Scientist: The target is an OmpA-like domain-containing protein from Rhodocyclales: MGPQPDAIIKLNPGSDRLTREMEARLAAIAARAREDARVMLRLESYVPDGGSPSLNLLRAEQSLQLIKKRLVDLEVSPRRIVLAPFGEEYATARDERRYWVEIYLIKPRL

The starting binder is a nanobody, numbered sequentially along its chain: QVQLQESGGGLVQAGGSLRLSCAASGNIFELYVLGWYRQAPGKEREFVAAIGRRGRTKYADSVKGRFTISRDNAKNTVYLQMNSLKPEDTAVYYCASVGNGYWGQGTQVTVSS

Structure prediction before any mutation:
């Protein structure tokens, strides 16, 4: 069992609009990040095993950039956001997960 | 400062093997997905392989079965083991943070026929 994300943001295929629930999740995670300036946000998107690896990584990066933009709009410094277009290493891949962005709040080692 | 340093490139005969190394600063190694890209003269830079923080790997179709990416957490280093090398593998190989814009200086790999 691997570490659990602090939030899961589910994207709508073909749209850059988030549901009210996902916007609320982003606002909550942004508030937690603002409470501790040492926290980094690692955004992971799920990359499926099939198809073109290069195209899959590009699409994953695009999803991560969307969520990064929303977090920056919510006053999270871009310097604190790390994109990982290469997602969950412990879970079985499923097609719907390609539309998920997982957010981990991480304190870097001192 | 983000630091990615490649080493291990060189000249090798077709069918041979070479191992590339990428030393990363500690925060980069723990936070980012690291991987290898390559660029041959006159061609666009292309994805070769990537490895996630927990060891999941992805490979371009052109290198599957011949190249192996791995990581050594104690040394903050990512490796690319290249076997059964072909002249078309000739390129500058770059270590990079996948999707975050940090690149090493590159190391030349030349495969003679």
């Amino acid at each position: 069992m691997g570490p659990q994300p602090d939030a899961i943001i589910k994207l709508n295929p073909g749209s850059d609009r988030l549901t009210r629930e996902m916007e609320a999740r982003l606002a909550a995670i942004a508030a937690r990040a603002r409470e501790d300036a040492r926290v980094m946000l690692r955004l992971e998107s799920y990359v499926p095993d099939g198809g073109s690896p290069s195209l899959n990584l590009l699409r994953a990066e695009q999803s991560l950039q969307l969520i990064k933009k929303r977090l920056v709009d919510l006053e999270v410094s871009p310097r604190r956001i790390v994109l990982a277009p290469f997602g969950e290493e412990y879970a079985t891949a499923r097609d719907e997960r390609r539309y998920w962005v997982e957010i981990y709040l991480i304190k870097p080692r001192l | 400062q983000v630091q990615l340093q490649e080493s291990g490139g060189g000249l090798v005969q077709a069918g041979g093997s070479l191992r590339l190394s990428c030393a990363a600063s500690g925060n980069i190694f723990e936070l980012y997905v690291l991987g290898w890209y390559r660029q041959a003269p006159g061609k666009e830079r292309e994805f070769v392989a990537a490895i996630g923080r927990r060891g999941r790997t992805k490979y371009a179709d052109s290198v599957k079965g011949r190249f192996t990416i791995s990581r050594d957490n104690a040394k903050n280093t990512v490796y690319l083991q290249m076997n059964s090398l072909k002249p078309e593998d000739t390129a500058v190989y770059y270590c990079a943070s996948v999707g975050n814009g940090y690149w090493g200086q590159g190391t030349q790999v030349t495969v003679s026929s």

Colleague: Structures and outcomes alike are computed predictions, with nothing measured in a lab.

Scientist: The binder's Gly52 and Thr57, in CDR2, both graze target Phe86. With p.Gly52Leu and p.Thr57Val, which way does binding move?

Colleague: Downward: predicted binding deteriorates, so the starting design remains the parent. The variant has no reliable placement on the target. Leucine may crowd Phe86, but I cannot separate the two replacements.

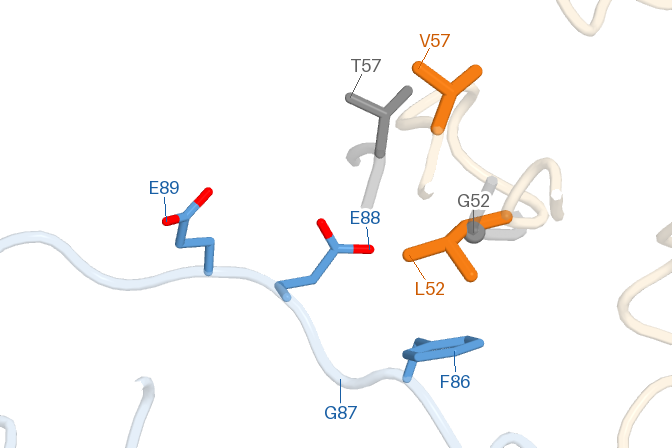
Replacements p.Gly52Leu and p.Thr57Val, with old side chains gray, new ones orange, and target Phe86, Gly87, Glu88 and Glu89 blue. Throughout, dashed lines are the polar contacts of just the one model drawn; the discussion ignores those that don't recur across predictions.

Scientist: Binder Ala50 in CDR2 brushes target Phe86, while Val98 in CDR3 brushes target Leu57, Leu83 and Pro85. A labmate thinks p.Ala50Val with p.Val98Ile binds more poorly than the parent. Is that true?

Colleague: No, it is predicted to bind far more strongly, and it becomes the parent. Val50 rests against target Phe86 and Ile98 against target Pro85. Binder Phe47 also meets target Ser54, and binder Arg53 and Lys58 gain hydrogen bonds to target Glu88 and Asp49, respectively. Slightly larger hydrophobic side chains probably fill gaps over this nonpolar patch, though neither earns the credit alone.

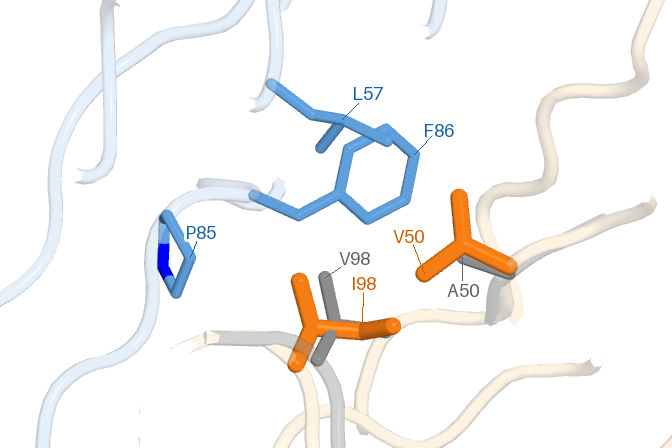
Replacements p.Val98Ile and p.Ala50Val with target Leu57, Pro85 and Phe86.

Scientist: Binder Gly52 skims target Phe86 and Glu88. Binder Arg53 makes a backbone hydrogen bond with Glu88 but lies near the target's similarly charged Arg42. Which binds more tightly, the parent or p.Gly52Val with p.Arg53Gly?

Colleague: The parent, by a wide predicted margin. Val52 meets target Phe86 and Gly53 hardly reaches Arg42. The binder shifts, its Glu30 gaining contacts with target Arg42 and Arg109, while its Phe47 leaves target Pro53 and Ser54 and its Arg54 loses a backbone bond to Glu88. That disruption seems to outweigh any relief of charge repulsion.

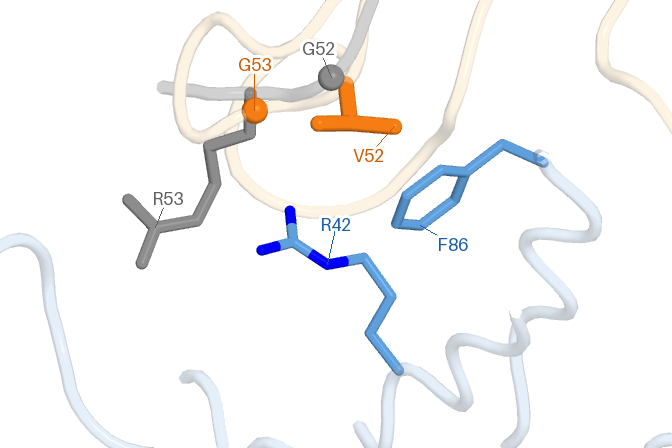
Replacements p.Arg53Gly and p.Gly52Val with target Arg42 and Phe86, the old binder overlaid on the new pose.

Scientist: Binder Val33 in CDR1 lies against target Ala84 and Phe86. Asn100 in CDR3 contacts target Leu83 and hydrogen-bonds to its backbone. What happens to affinity with p.Val33Ile and p.Asn100Tyr?

Colleague: Predicted affinity falls sharply, and no dependable bound structure emerges. Both replacements add bulk where contact already exists, so crowding is plausible.

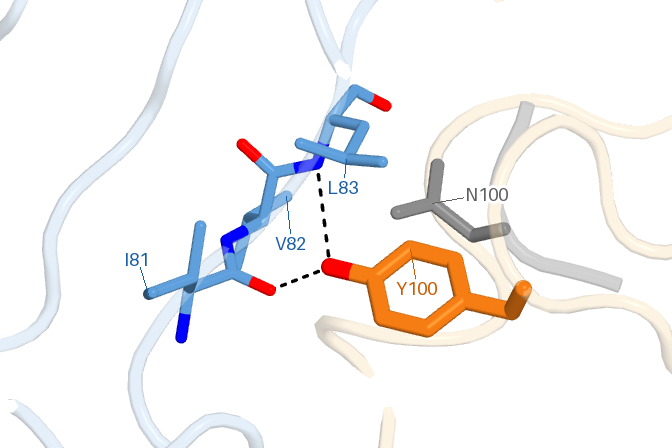
Replacement p.Asn100Tyr beside target Ile81, Val82 and Leu83.

Scientist: Binder Tyr32 in CDR1 leans on target Val82, and Gly99 in CDR3 lightly touches target Glu61, Gln65, Leu83 and Pro85. In which direction do p.Tyr32Phe and p.Gly99Asn take binding?

Colleague: Steeply downward in the prediction, with no trustworthy contacts to inspect. Phenylalanine only removes a hydroxyl, whereas asparagine adds a side chain close to the target, so I suspect position 99 more.

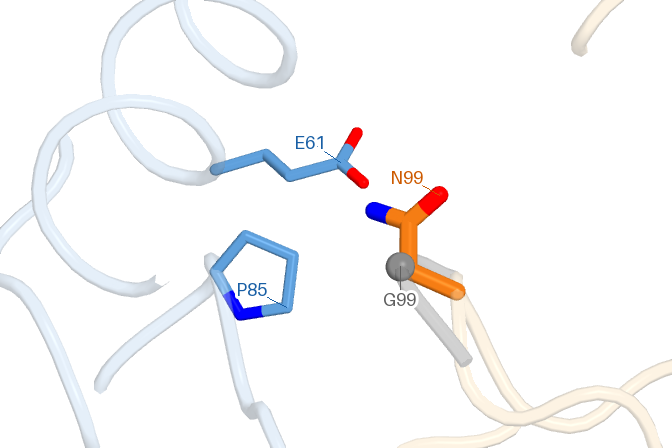
Replacement p.Gly99Asn with target Glu61 and Pro85.

Scientist: Take those same binder residues, Tyr32 on target Val82 and Gly99 near target Leu83 and Pro85. Would you say p.Tyr32Val with p.Gly99Arg binds more poorly than the parent, or not?

Colleague: Yes, modelled binding is much poorer, and the binder's placement is uncertain. Arginine may not fit where glycine sits, and losing the aromatic ring could add to the cost.

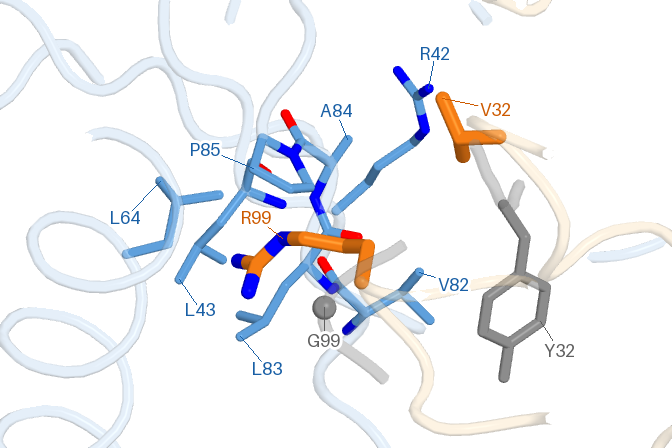
Replacements p.Gly99Arg and p.Tyr32Val overlaid on the earlier pose, with target residues including Arg42, Val82, Leu83 and Pro85.

Scientist: Binder Tyr59 in CDR2 just reaches target Pro53, and binder Asn100 bonds to the backbone of target Leu83. How does p.Tyr59Ile with p.Asn100Met compare with the parent?

Colleague: They look equivalent in predicted binding, so the parent stays. Ile59 makes no lasting contact, and Met100 gives up the hydrogen bond but lies against target Val82 and Leu83. Elsewhere, binder Arg53 gains a salt bridge to target Glu44, while binder Lys58 loses one to target Asp49. Flexible, nonpolar methionine may repay the missing bond through packing.

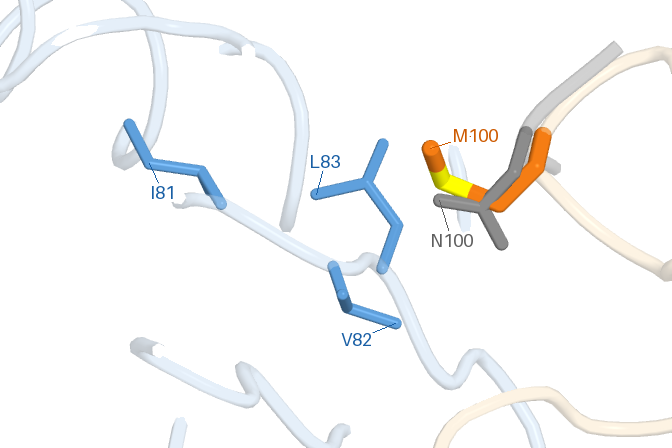
Replacement p.Asn100Met beside target Ile81, Val82 and Leu83.

Scientist: Binder Arg54 in CDR2 touches target Glu88 and shares a backbone hydrogen bond with it, while binder Asn100 holds target Leu83. What do p.Arg54Trp and p.Asn100Arg do to affinity?

Colleague: Computed affinity drops a long way, leaving no credible pose. Tryptophan removes a positive charge beside an acidic residue, and arginine brings one to a nonpolar patch. Either could be responsible.

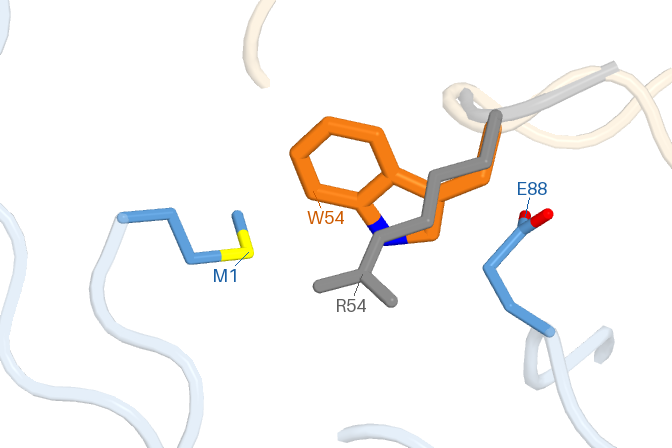
Replacement p.Arg54Trp overlaid on the earlier pose, with target Met1 and Glu88.

Scientist: Binder Leu34 in CDR1 has no steady contact. Lys58 in CDR2 touches target Phe86 and Asp49, forming a salt bridge with the latter and a hydrogen bond to its backbone. Which way does binding go with p.Leu34Met and p.Lys58Arg?

Colleague: Upward: predicted binding improves, and both replacements carry forward. Met34 also makes no steady contact, while Arg58 spreads across target Asp49, Pro53 and Phe86. Binder Asn27 gains a bond to the backbone of target Arg109, although Ile98 eases off target Pro85. Arginine's broad guanidinium group may cover this surface better even without the salt bridge, but Met34 could help indirectly.

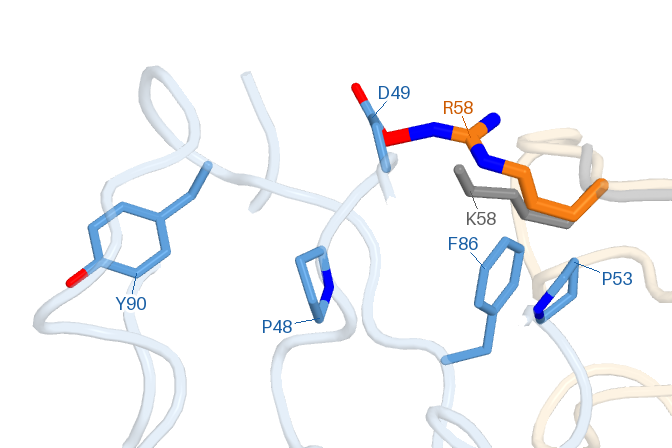
Replacement p.Lys58Arg with target Pro48, Asp49, Pro53, Phe86 and Tyr90.

Scientist: Binder Arg58 now covers target Asp49, Pro53 and Phe86, and Gly99 still skims target Glu61, Gln65, Leu83 and Pro85. In your opinion, does p.Arg58Tyr with p.Gly99Ala weaken binding or not?

Colleague: It does, greatly, according to the prediction, and the complex is too uncertain to read. Even a methyl group may be unwelcome at position 99, though tyrosine also removes the positive charge near target Asp49.

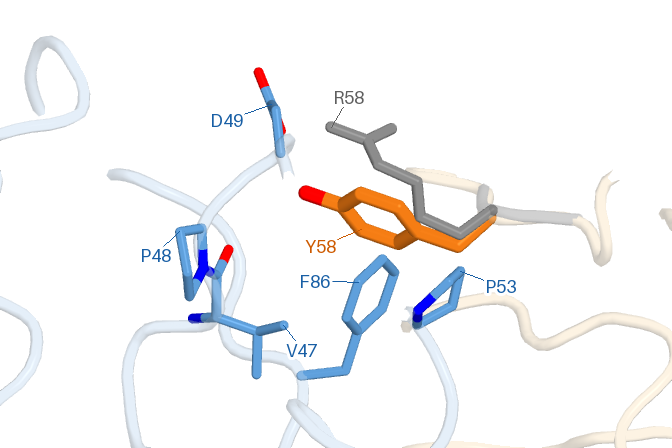
Replacement p.Arg58Tyr overlaid on the earlier pose, with target Val47, Pro48, Asp49, Pro53 and Phe86.

Scientist: Binder Gly52 grazes target Phe86 and Glu88, and Arg58 has those same three partners. Between the parent and p.Gly52Pro with p.Arg58Phe, which binds more tightly?

Colleague: The parent is predicted to be far tighter. Pro52 and Phe58 both contact target Phe86, and Phe58 keeps target Pro53 but loses Asp49. Binder Arg53 and Arg54 swap their backbone bonds with target Glu88 for salt bridges, and binder Val33 leaves Phe86. Proline may reshape the loop, while phenylalanine offers the target's aspartate no polar partner.

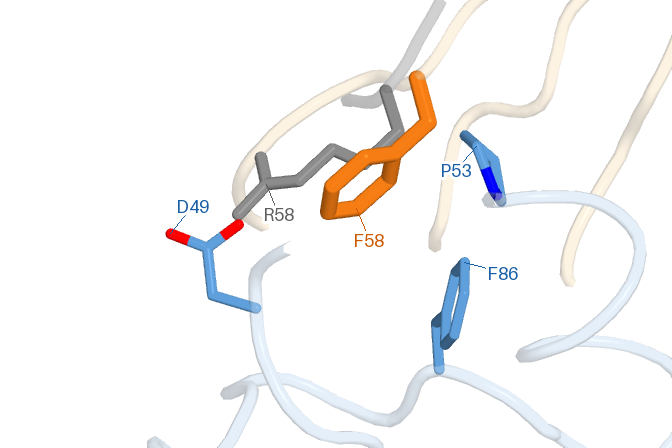
Replacement p.Arg58Phe with target Asp49, Pro53 and Phe86.

Scientist: With binder Gly52 lightly touching target Phe86 and Glu88, and Tyr59 grazing target Pro53, what happens to affinity on introducing p.Gly52Asp and p.Tyr59Phe?

Colleague: Predicted affinity holds steady, and the parent is kept. Asp52 settles against target Phe86, while Phe59 still only grazes Pro53. Binder Arg54 gains a salt bridge to target Glu88, perhaps offsetting hydrogen bonds lost by binder Arg53, Arg54 and Arg56. So position 52 can accept a side chain, and simple crowding cannot be the whole explanation there.

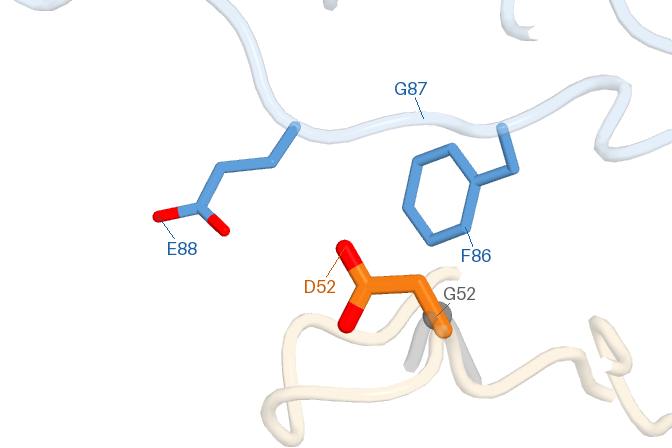
Replacement p.Gly52Asp beside target Phe86, Gly87 and Glu88.

Scientist: Binder Tyr32 rests on target Val82, and Ile98 sits loosely by target Leu57, Leu83 and Pro85. What is the direction of any change with p.Tyr32Asp and p.Ile98Met?

Colleague: Downward: modelled binding deteriorates severely, with no reliable pose. A short, charged aspartate is probably a poor partner for the target's valine, though methionine may contribute.

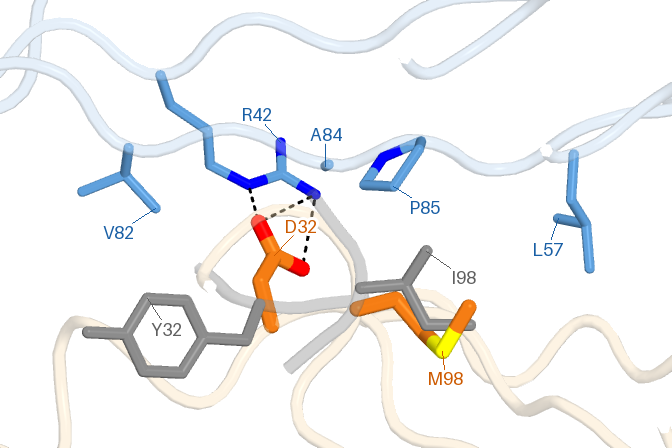
Replacements p.Ile98Met and p.Tyr32Asp with target Arg42, Leu57, Val82, Ala84 and Pro85.

Scientist: Binder Val50 nestles against target Leu57 and Phe86, and Asn100 bonds to target Leu83. If someone says p.Val50Trp with p.Asn100His binds more poorly than the parent, do you agree or disagree?

Colleague: I agree; it is expected to bind far more poorly. Its contacts cannot be assigned with confidence. Tryptophan may overfill a space that suits valine, and histidine may not reproduce asparagine's hydrogen bond.

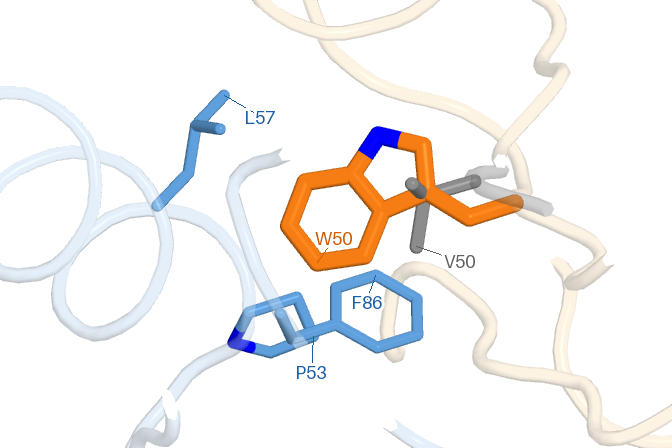
Replacement p.Val50Trp with target Pro53, Leu57 and Phe86.

Scientist: Binder Leu31 in CDR1 contacts target Arg42 and Val82, while Ile98 brushes target Leu57, Leu83 and Pro85. Which is tighter, p.Leu31Pro with p.Ile98Asn or the parent?

Colleague: The parent, by a large computed margin. The variant finds no convincing placement. Proline could distort CDR1 and give up leucine's packing, while asparagine puts a polar group among nonpolar neighbours.

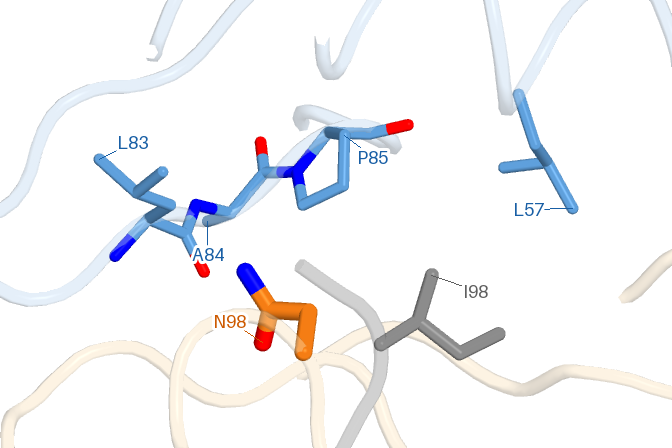
Replacement p.Ile98Asn overlaid on the earlier pose, with target Leu57, Leu83, Ala84 and Pro85.

Scientist: Binder Glu30 in CDR1 forms a salt bridge with target Arg109, and Thr57 skims target Phe86. How does affinity respond to p.Glu30Val and p.Thr57Trp?

Colleague: Predicted affinity falls. Val30 meets target Val82 instead, and Trp57 still scarcely reaches Phe86. Binder Phe29 and Tyr32 gain contacts with target Met40 and Arg42, respectively, but binder Asn27, Ile28 and Leu31 lose theirs with target Arg109, Pro108 and Arg42. The salt bridge may help hold CDR1 in position.

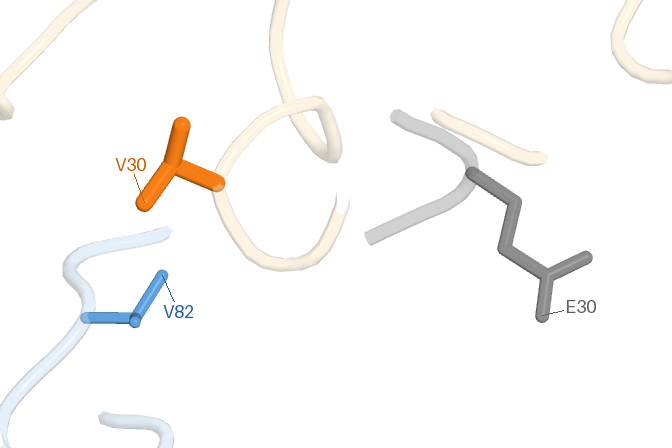
Replacement p.Glu30Val with target Val82, the old binder overlaid on the new pose.

Scientist: Binder Tyr32 lies on target Val82, with Ile98 loosely beside target Leu57, Leu83 and Pro85. Which way do p.Tyr32Phe and p.Ile98Val move binding?

Colleague: Upward: predicted binding improves, making this variant the parent. Phe32 keeps target Val82, Val98 sits against target Pro85, and binder Ile28 picks up target Met40. Trimming a hydroxyl and a carbon may let the nonpolar surfaces fit more closely. In hindsight, this points toward p.Gly99Asn as the trouble in the earlier Phe32 variant, and toward p.Ala50Val as the source of the first gain, though neither is isolated.

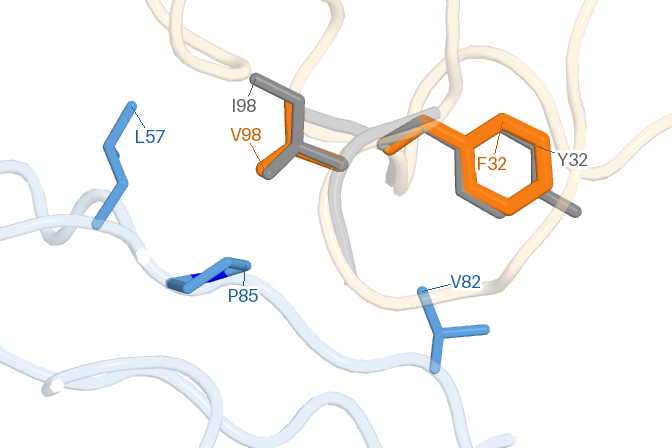
Replacements p.Ile98Val and p.Tyr32Phe with target Leu57, Val82 and Pro85.

Scientist: Binder Leu31 now touches target Met40, Arg42, Val82 and Ile106, with a backbone bond to Arg42. Binder Asn100 still holds target Leu83. Is p.Leu31Ile with p.Asn100Asp a poorer binder than the parent, or is it not?

Colleague: It is predicted to be much poorer. Ile31 keeps the backbone bond but packs only against target Val82. Asp100 retains the hold on target Leu83 and adds Val82, while binder Ile28 and Val98 lose target Met40 and Pro85. Isoleucine's earlier branching may fit less well, and burying aspartate's charge may be costly.

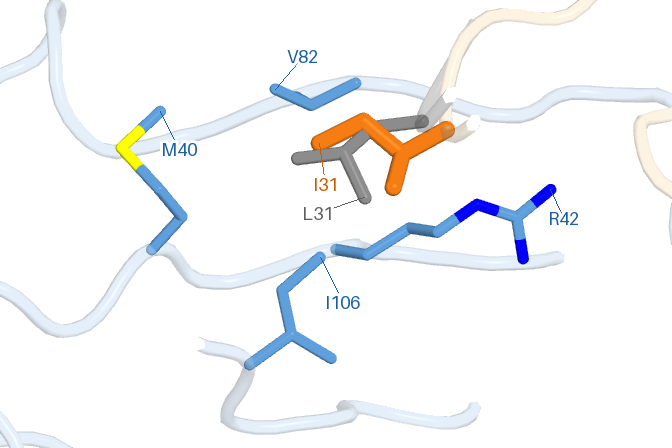
Replacement p.Leu31Ile with target Met40, Arg42, Val82 and Ile106.

Scientist: Binder Gly52 brushes target Phe86 and Glu88. Binder Arg58 covers target Asp49, Pro53 and Phe86, and now bonds to the backbones of target Asp49 and Gly51. What happens to affinity with p.Gly52Thr and p.Arg58Phe?

Colleague: Computed affinity falls. Thr52 meets target Phe86, and Phe58 contacts target Pro53 and Phe86 but cannot make arginine's hydrogen bonds. Binder Leu31 and Val33 also lose contacts. New salt bridges from binder Arg53, Arg54 and Arg56 to target Glu44, Glu88 and Glu89 apparently do not compensate.

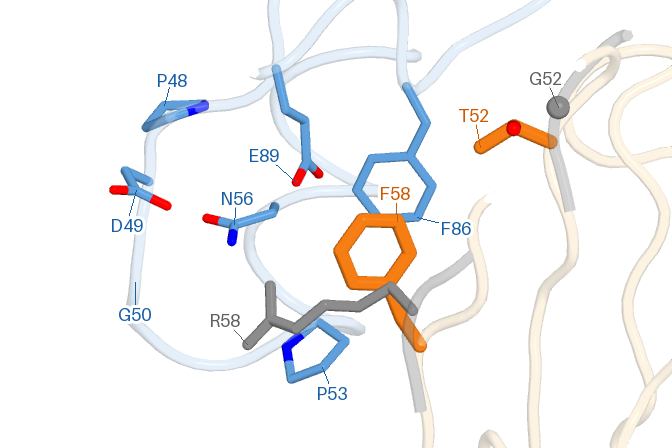
Replacements p.Arg58Phe and p.Gly52Thr with target residues including Asp49, Pro53, Phe86 and Glu89.

Scientist: Which design is best overall?

Colleague: The one carrying p.Tyr32Phe, p.Leu34Met, p.Ala50Val and p.Lys58Arg, with position 98 back at valine. It is predicted to bind far better than the start, through a confidently modelled interface.

Its sequence is: QVQLQESGGGLVQAGGSLRLSCAASGNIFELFVMGWYRQAPGKEREFVAVIGRRGRTRYADSVKGRFTISRDNAKNTVYLQMNSLKPEDTAVYYCASVGNGYWGQGTQVTVSS

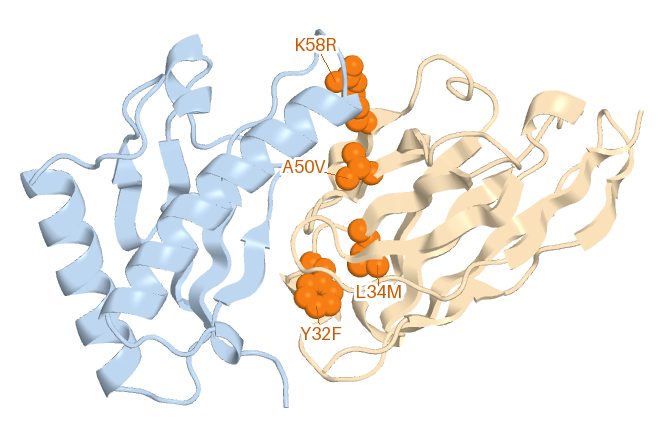
The whole final complex, with the target pale blue, the binder pale orange, and side chains that differ from the start as orange spheres.

Scientist: So what does this target want from a binder?

Colleague: The predictions favor closely fitted nonpolar side chains along target Val82 to Phe86: leucine at binder position 31, phenylalanine at 32, and valines at 33, 50 and 98. The binder's framework Phe47 covers target Pro53, Ser54 and Leu57.

Around that core, they favor polar anchors. Binder Glu30 pairs with target Arg109, binder Arg56 and Arg58 engage the target loop around Asp49, and binder Arg53 and Arg54 make backbone bonds with target Glu88. Binder Asn100 bonds to the backbone of target Leu83, although methionine appears tolerable there.

They also favor keeping binder Gly99, and Gly52 too, where only the aspartate variant holds level. They argue against aromatic rings at binder positions 50 and 58, charges at 32 and 100, and trading packing and backbone hydrogen bonds for extra salt bridges. Because the replacements come in pairs, each single-position preference remains an inference.